A tyrosine on one strand of the target offers a binder both an aromatic ring and a polar hydroxyl, and it is the most distinctive feature of this site. The target is a DUF3168 domain-containing protein from Bacillaceae, and the binder is a small helical protein. Their sequences were as follows.

Target: MIPTELQDGLKERVLKIFEGDLFKNPKGESVPLQVFEQHLPQKKSKDDDPVPYVMVQLNYGEQKTPADQHKAPVLFVVGVFYDSPDNQGHKEVMGIINKLFEDFSRQPVQDDRFEIDFPIRWGLHEEDVAPYYYGAVETTWKLPTIRREDLEDYS

Starting binder: SLKEIKKELKRLLFQMGGKSEPAKDALAYLKSDKDDESDEETKEKLKKMLKKLMESEPFYKDKFQEFIEELNQ

Computed backbone of the complex, before any changes:
Amino acid sequence: MIPTELQDGLKERVLKIFEGDLFKNPKGESVPLQVFEQHLPQKKSKDDDPVPYVMVQLNYGEQKTPADQHKAPVLFVVGVFYDSPDNQGHKEVMGIINKLFEDFSRQPVQDDRFEIDFPIRWGLHEEDVAPYYYGAVETTWKLPTIRREDLEDYS
Amino acid sequence: SLKEIKKELKRLLFQMGGKSEPAKDALAYLKSDKDDESDEETKEKLKKMLKKLMESEPFYKDKFQEFIEELNQ
């Protein structure tokens, strides 16, 4: 069982979803979306803030019985910079969320091995930390179940 | 300023994603509005929470230490 293979594949998938899209960073530059696994990189100053990004984060996994699906939640943490005085940066976050939602809905299978266990949930962080805006997409993925006749599929 | 430190700490907690119990407690405190707290009371509570966060979220330990140092100024 290899939840980190799921995480790595989803990172590459997110990079492809947003290929060619540009967002503002705190320096005012138009840059591609960065995709991180598990943690954001350490930064030297506030101007080196890693926004814009999606972070693909594992939490835990569970298979309650041998007869049940092995499942793992995967969180997609979204952060953007938006400094227009109209304070509409949540729309930038929602744009990213919607693209993830649409992509996962059209292809709920990853690497021919992992399948979304619906529902998919999303949320915005409502606290005022402008010009930074945050949100997340919550998914759960069915992992391959290890059984005696299936062990060769996972080695 | 204290207001700015609180805002930046809240932002870091949003960035972290999945949350330990100390992170959830810190967010709950930062969302509450404590009209009757002095700045010194707030600073001391924040330092206690930051020390717990350093233990529960070691990846962010250096960043939490920076907040403690700013609060001591």

That tyrosine is the target's Tyr134. Around it lay Tyr53, Gln57, Leu75 and Tyr132 on strands, with loops carrying His39, Leu40, Asp49, Asn59 and the run from His125 to Pro131. This last loop is acidic at Glu126, Glu127 and Asp128, then turns greasy at Val129 and Ala130. The starting binder, the first parent, met the site mostly through helix 1, with help from helix 2 and a loop near its C-terminal end. All structures and binding effects described here were computed from models, and none has been tested at the bench.

### Variant 1: positions 11 and 31

Two mutations were made together: arginine 11 to lysine, on helix 1, and lysine 31 to leucine, on helix 2. In the parent, Arg11 formed a salt bridge with the target's Asp49, hydrogen-bonded to Tyr134 and lay against Val129 and Tyr132. Lys31 rested on the target's Glu127. With both mutations in the binder, the complex was predicted to be less stable, and the parent was kept. The new side chains could not be placed reliably. Lysine keeps the positive charge but has a smaller polar head than arginine, which may have weakened the hold on Asp49 and Tyr134; the share due to Leu31 is unknown.

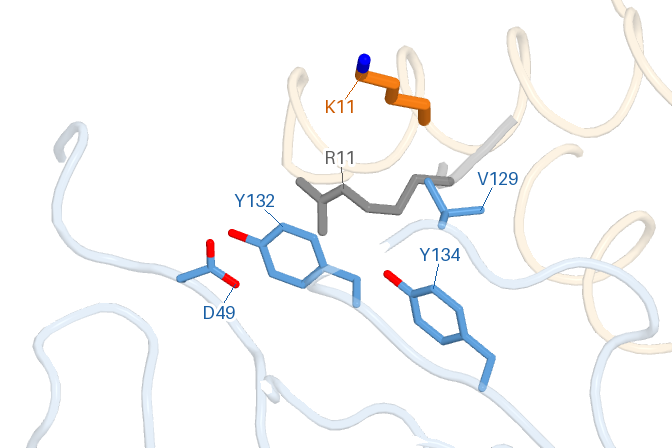
Arginine 11 to lysine, with the old side chain in gray, the new one in orange and the target's Asp49, Val129, Tyr132 and Tyr134 in blue. In every panel, a dashed line is a polar contact in that particular model; the discussion ignores those that don't recur across predictions.

### Variant 2: positions 11 and 15

Here arginine 11 became glutamate and glutamine 15, one helical turn further along, became leucine. Arg11 held the contacts already described. Gln15 hydrogen-bonded to the target's Asp49 and Tyr134 and packed on Leu40. The binder with both mutations was, by prediction, a weaker hit than the parent, which stayed in place. No dependable pose emerged for either new residue. A glutamate would bring negative charge toward Asp49, and leucine cannot hydrogen-bond through its side chain, so either change could have contributed.

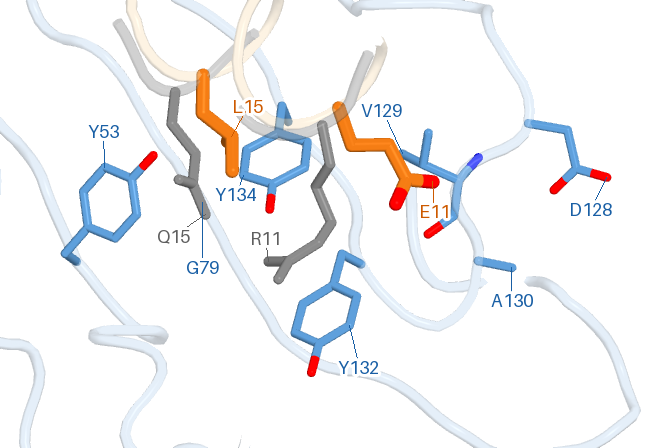
Glutamine 15 to leucine and arginine 11 to glutamate, laid onto the parent's pose near the target's Tyr53, Val129, Tyr132 and Tyr134.

### Variant 3: position 31

Lysine 31 was changed to glutamate, alone. The lysine had packed along the target's Glu127, with its opposite charge nearby. Predicted binding with this mutation held at about the parent's level, and the parent was not replaced. Glu31 still packed on Glu127, now with two like charges close together. Some repulsion would be expected from that, yet none showed in the outcome, and the contacts do not say why.

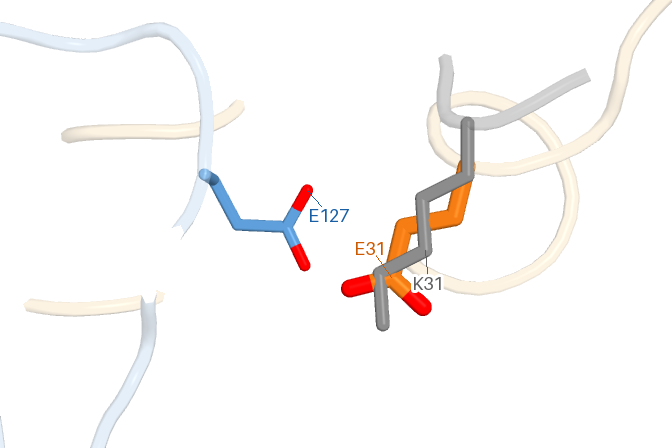
Lysine 31 to glutamate, beside the target's Glu127.

### Variant 4: position 59

Phenylalanine 59, in the loop before the last helix, became tyrosine. The phenylalanine had packed on the target's His39, while its backbone hydrogen-bonded to Gln42. The variant showed improved predicted binding to the target and became the new parent, carrying Tyr59 forward. The ring stayed on His39 and also reached Gln42, the backbone bond remained, and the side chain gained a hydrogen bond to the backbone of Leu40. The added hydroxyl probably accounts for the gain, since it supplied a polar contact without giving up the aromatic one.

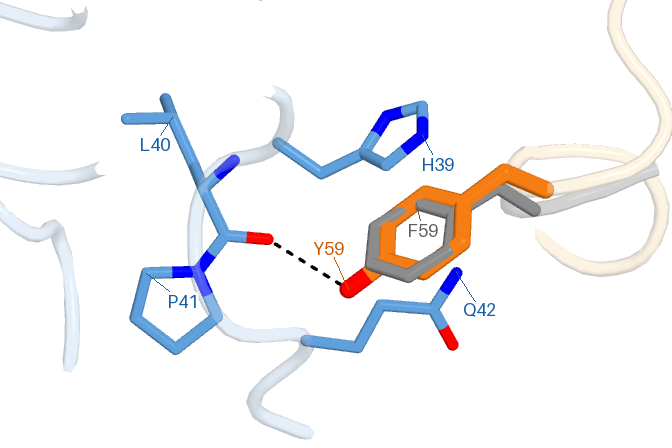
Phenylalanine 59 to tyrosine, among the target's His39, Leu40, Pro41 and Gln42.

### Variant 5: positions 14 and 15

Phenylalanine 14 was changed to asparagine and glutamine 15 to leucine, side by side on helix 1. Phe14 had packed on the target's His125, Glu127, Val129 and Tyr134; Gln15 had bonded to Asp49 and Tyr134. With both mutations in the binder, the complex was predicted to be much less stable, so the parent remained. The model gave no trustworthy position for either replacement. Asparagine is small and polar and has no ring to cover Val129 and Tyr134, a likely part of the loss, though the pair cannot be separated.

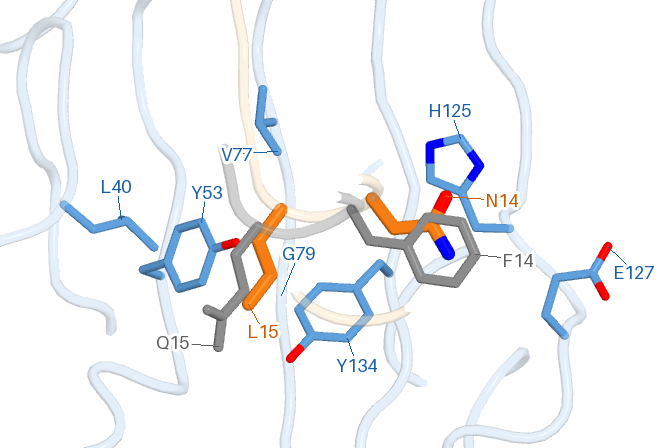
Glutamine 15 to leucine and phenylalanine 14 to asparagine, laid onto the parent's pose near the target's Leu40, His125, Glu127 and Tyr134.

### Variant 6: positions 7 and 31

Lysine 7, near the start of helix 1, became phenylalanine, and lysine 31 became leucine. Lys7 had packed on the target's Val129 and hydrogen-bonded to the backbone of Ala130. Lys31 had lain against Glu127. The binder with both mutations was, by prediction, a far weaker hit than the parent, which was retained. Neither new side chain settled into a clear position. Phenylalanine could cover Val129 but cannot hydrogen-bond to the loop backbone through its side chain, which may be part of the cost.

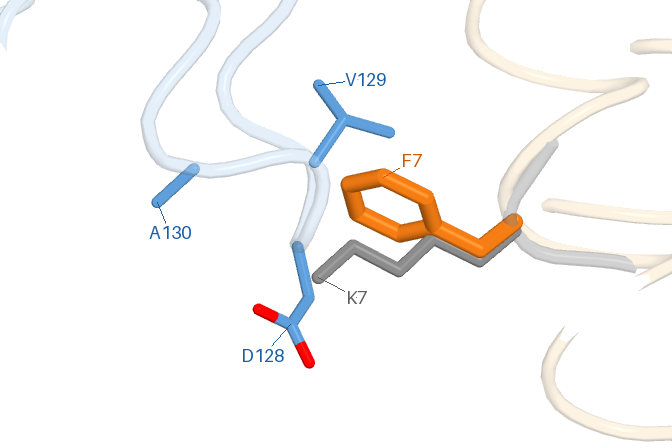
Lysine 7 to phenylalanine, laid onto the parent's pose near the target's Asp128, Val129 and Ala130.

### Variant 7: positions 11 and 19

Arginine 11 was changed to glycine, and lysine 19, in the loop after helix 1, to glutamine. Arg11 still had its salt bridge to the target's Asp49 and its contacts with Val129, Tyr132 and Tyr134. Lys19 packed on Gln57 and Asn59. Predicted binding with this pair worsened greatly, and the parent was unchanged. The new contacts could not be read with confidence. Glycine has no side chain to replace any of the arginine's contacts, which is a probable reason, but the effect of Gln19 was hidden.

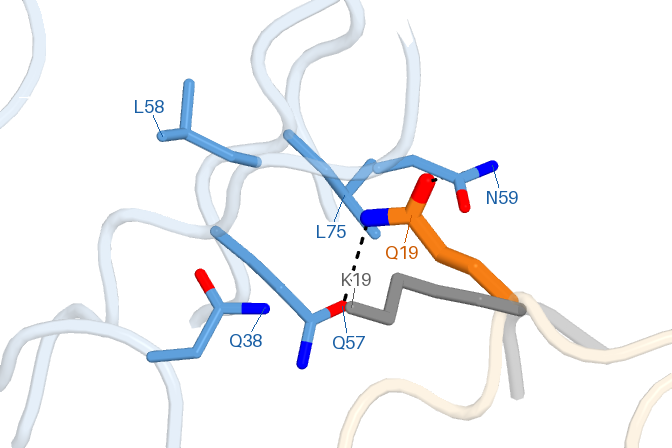
Lysine 19 to glutamine, near the target's Gln38, Gln57, Leu58, Asn59 and Leu75.

### Variant 8: positions 7 and 31

Lysine 7 became arginine and lysine 31 became glutamate. Lys7 had its packing on the target's Val129 and its bond to the backbone of Ala130, while Lys31 touched Glu127. The variant showed improved predicted binding to the target, and both mutations passed into the new parent. Arg7 kept the packing on Val129 and hydrogen-bonded to the backbone of both Val129 and Ala130. Glu31 now packed on Glu126 despite the like charge, and the binder's Lys10 moved its salt bridge from Glu127 to Glu126. Arginine's larger polar head may explain the extra bond, although this pair alone does not show which mutation mattered.

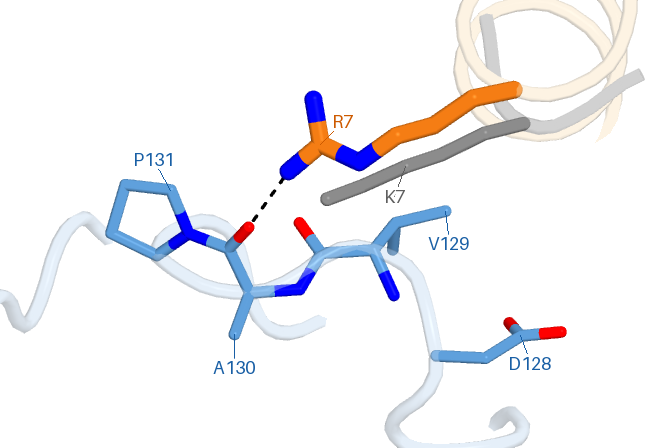
Lysine 7 to arginine, along the target's Asp128, Val129, Ala130 and Pro131.

### Variant 9: positions 16 and 31

Methionine 16, near the end of helix 1, was changed to valine, and glutamate 31 to leucine. Met16 hydrogen-bonded through its backbone to the target's Gln57, and Glu31 packed on Glu126. With both mutations in the binder, the complex was predicted to be much less stable, and the parent stood. No firm pose was available for the new residues. The parent's contacts do not explain the size of the loss: Met16 was held by its backbone, which valine also has, and Glu31 sat beside a like charge.

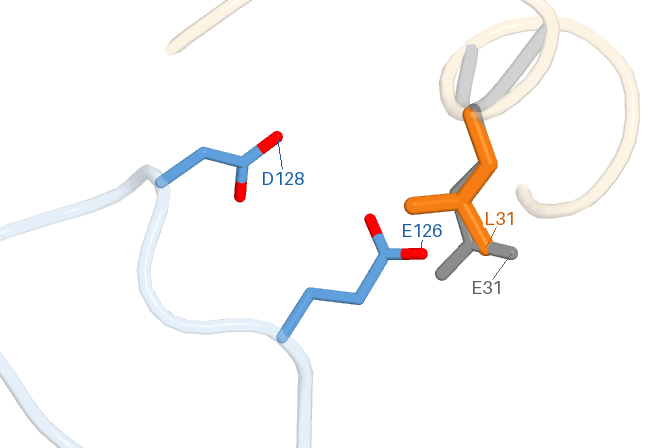
Glutamate 31 to leucine, laid onto the parent's pose near the target's Glu126 and Asp128.

### Variant 10: positions 14 and 19

Phenylalanine 14 became tyrosine and lysine 19 became glutamine. Phe14 packed on the target's His125, Val129 and Tyr134, whereas Lys19 by this stage only grazed His125. The binder with both mutations was, by prediction, a stronger hit than the parent, and it took over as parent. Tyr14 kept the same three neighbors. Gln19 hydrogen-bonded to Gln57 and packed on Asn59 and Leu75, and the backbone of Gln15 gained a bond to Tyr53, though the backbone bond from Gly18 to Gln57 was lost. The new polar contact at Gln19 is a plausible source of the gain, but the two mutations were not separated.

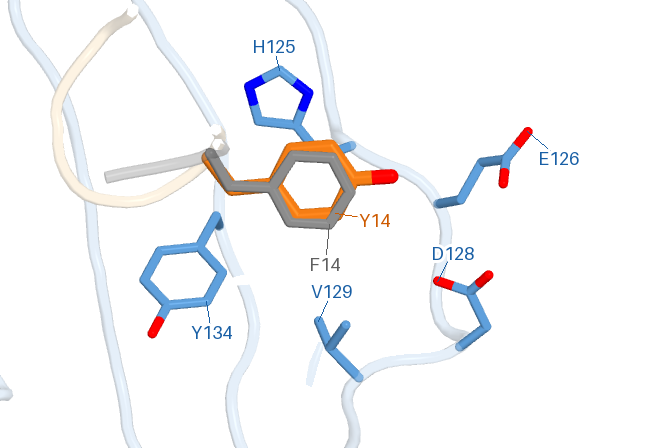
Phenylalanine 14 to tyrosine, near the target's His125, Glu126, Asp128, Val129 and Tyr134.

### Variant 11: position 7

Arginine 7 was returned to lysine, alone. The arginine had bonded to the backbone of the target's Val129 and Ala130 and packed on Val129. Predicted binding with this mutation worsened, and the parent kept Arg7. Lys7 still packed on Val129 but bonded only to the backbone of Ala130. Because nothing else was changed, the result supports arginine here, and the lost hydrogen bond is the likely reason.

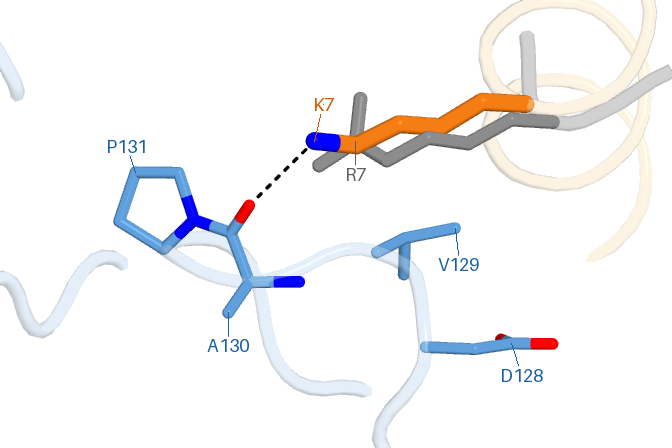
Arginine 7 to lysine, along the target's Asp128, Val129, Ala130 and Pro131.

### Variant 12: position 11

Arginine 11 was changed to isoleucine, also alone. The arginine paired with the target's Asp49, bonded to Tyr134 and packed on Val129, Tyr132 and Tyr134. The variant showed greatly reduced predicted binding to the target, and the parent was held. Ile11 still packed on Val129 and Tyr134 but lost Tyr132 and both polar links. Its uncharged side chain left Asp49 without a partner, which probably cost more than the remaining greasy contact returned.

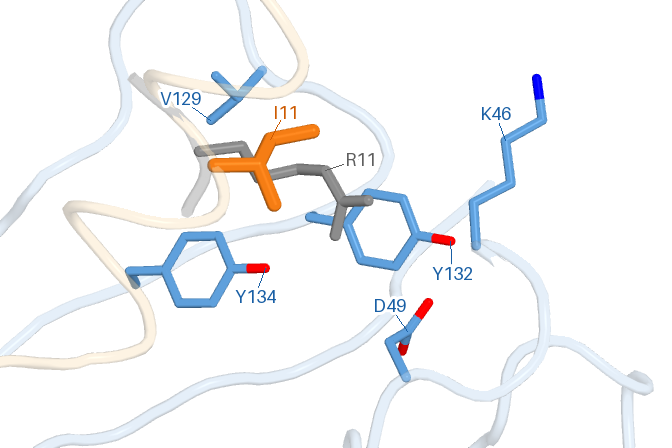
Arginine 11 to isoleucine, near the target's Lys46, Asp49, Val129, Tyr132 and Tyr134.

### Variant 13: positions 15 and 17

Glutamine 15 became leucine and glycine 17, just past helix 1, became serine. Gln15 packed on the target's Leu40 and Tyr134, with a side-chain bond to Tyr134 and a backbone bond to Tyr53. Gly17 passed close to Met55, Gln57, Leu75 and Val77 with only light contact. With both mutations in the binder, the complex was predicted to be much less stable, so the parent continued. Neither replacement could be placed securely. Leucine cannot replace the side-chain bond to Tyr134, and serine adds bulk where there had been none; either could have contributed.

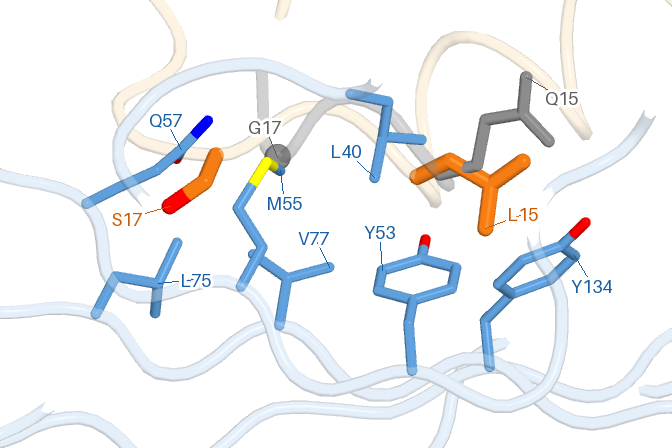
Glutamine 15 to leucine and glycine 17 to serine, laid onto the parent's pose near the target's Leu40, Tyr53, Gln57 and Tyr134.

### Variant 14: positions 19 and 31

Glutamine 19 was changed to histidine and glutamate 31 to tryptophan. Gln19 bonded to the target's Gln57 and packed on Asn59 and Leu75; Glu31 lay against Glu126. The binder with both mutations was, by prediction, a far weaker hit than the parent, which was not displaced. The modeled positions of the new rings were too uncertain to interpret. Tryptophan is large and mostly nonpolar, a doubtful match for an acidic loop, but the histidine may have been equally to blame.

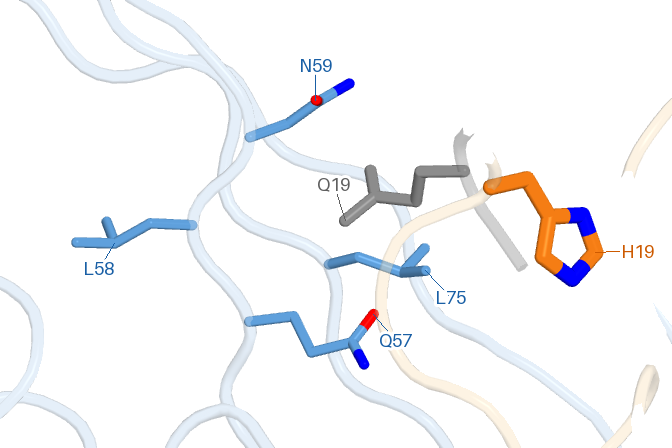
Glutamine 19 to histidine, laid onto the parent's pose near the target's Gln57, Leu58, Asn59 and Leu75.

### Variant 15: positions 12 and 57

Leucine 12, on helix 1, became phenylalanine, and glutamate 57, in the loop before the last helix, became aspartate. Neither old residue had a lasting contact with the target. Predicted binding with this pair improved, and both mutations joined the parent. Phe12 made only slight contact with the target's Leu40, Asp57 made none, and Lys10 lost its salt bridge to Glu126. These contacts do not account for the gain.

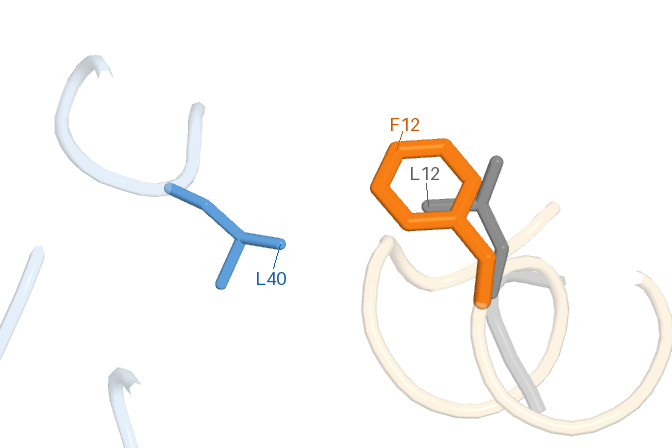
Leucine 12 to phenylalanine, near the target's Leu40.

### Variant 16: positions 16 and 60

Methionine 16 was changed to threonine and tyrosine 60, beside Tyr59, to phenylalanine. The backbone of Met16 bonded to the target's Gln57. Tyr60 packed on His39, and its side chain bonded to the backbone of Leu40. The variant showed greatly reduced predicted binding to the target, and the parent was left as it was. The new contacts were unresolved. Phenylalanine has no hydroxyl to bond with Leu40, a likely part of the loss, while the share due to Thr16 is unclear.

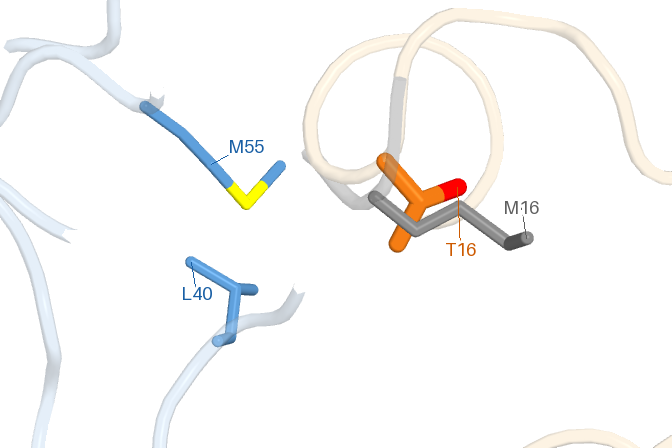
Methionine 16 to threonine, near the target's Leu40 and Met55.

### Variant 17: positions 1 and 27

Serine 1, at the start of the chain, became glycine, and leucine 27, on helix 2, became isoleucine. Ser1 had no steady contact with the target, and Leu27 only brushed His125. With both mutations in the binder, the complex was predicted to be about as stable as before, and the parent was not replaced. Ile27 lost the faint touch on His125, while Lys10 regained its salt bridge to Glu126. Both positions lay at the margin of the interface, which fits the small effect.

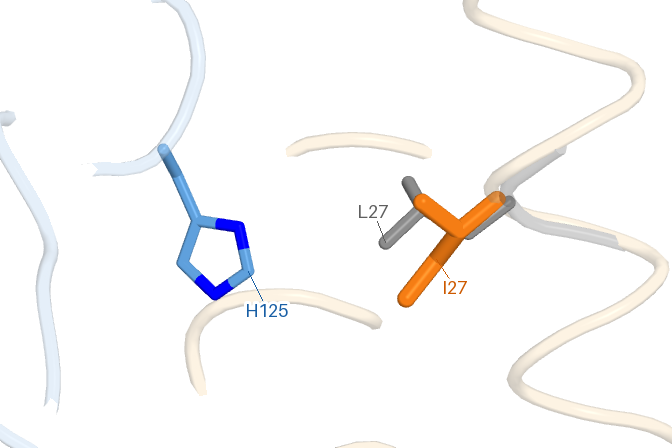
Leucine 27 to isoleucine, near the target's His125.

### The final design

The best design overall was the parent set by variant 15. It carried Arg7, Phe12, Tyr14, Gln19, Glu31, Asp57 and Tyr59, and was predicted to bind far better than the starting binder.

Final binder: SLKEIKRELKRFLYQMGGQSEPAKDALAYLESDKDDESDEETKEKLKKMLKKLMESDPYYKDKFQEFIEELNQ

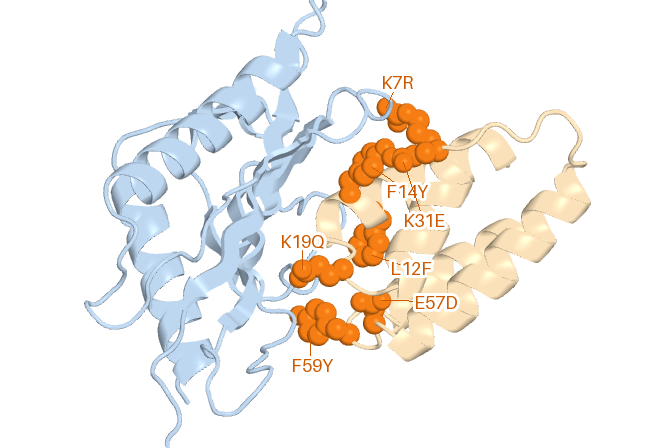
The whole final complex, with the target in pale blue, the binder in pale orange and the side chains that differ from the start as orange spheres.

### What this target wants from a binder

The predictions favor a helix that meets Tyr134 and the loop after His125 with mixed chemistry, polar and aromatic together. Position 11 carried much of the interface and favored arginine, which paired with the target's Asp49 and lay across Val129, Tyr132 and Tyr134. Isoleucine alone was much worse there, and lysine, glutamate and glycine all lost ground in company with other mutations. Position 7 also favored arginine, for its bonds to the loop backbone, with lysine a weaker second.

Position 14 appeared to want an aromatic ring against His125, Val129 and Tyr134; tyrosine was carried forward, but its advantage over phenylalanine was never isolated. Position 15 seemed to need glutamine, since every variant with leucine did worse, though always with a second mutation. Glutamine at 19 suited Gln57 and Asn59 in the final model, again without a separate test. In the loop before the last helix, tyrosine at 59 was favored on its own evidence, and tyrosine at 60 probably helps in the same way, by bonding to the backbone of Leu40.

Near the acidic stretch from Glu126 to Asp128, Lys10 supplied a matching charge and was never varied. Glutamate at 31 was tolerated, while leucine and tryptophan appeared only in losing pairs. The predictions advise against removing the charge at 11, giving up hydrogen-bonding side chains at 7 and 15, or changing Met16 without testing it alone. The benefit of Phe12 with Asp57 remains unexplained.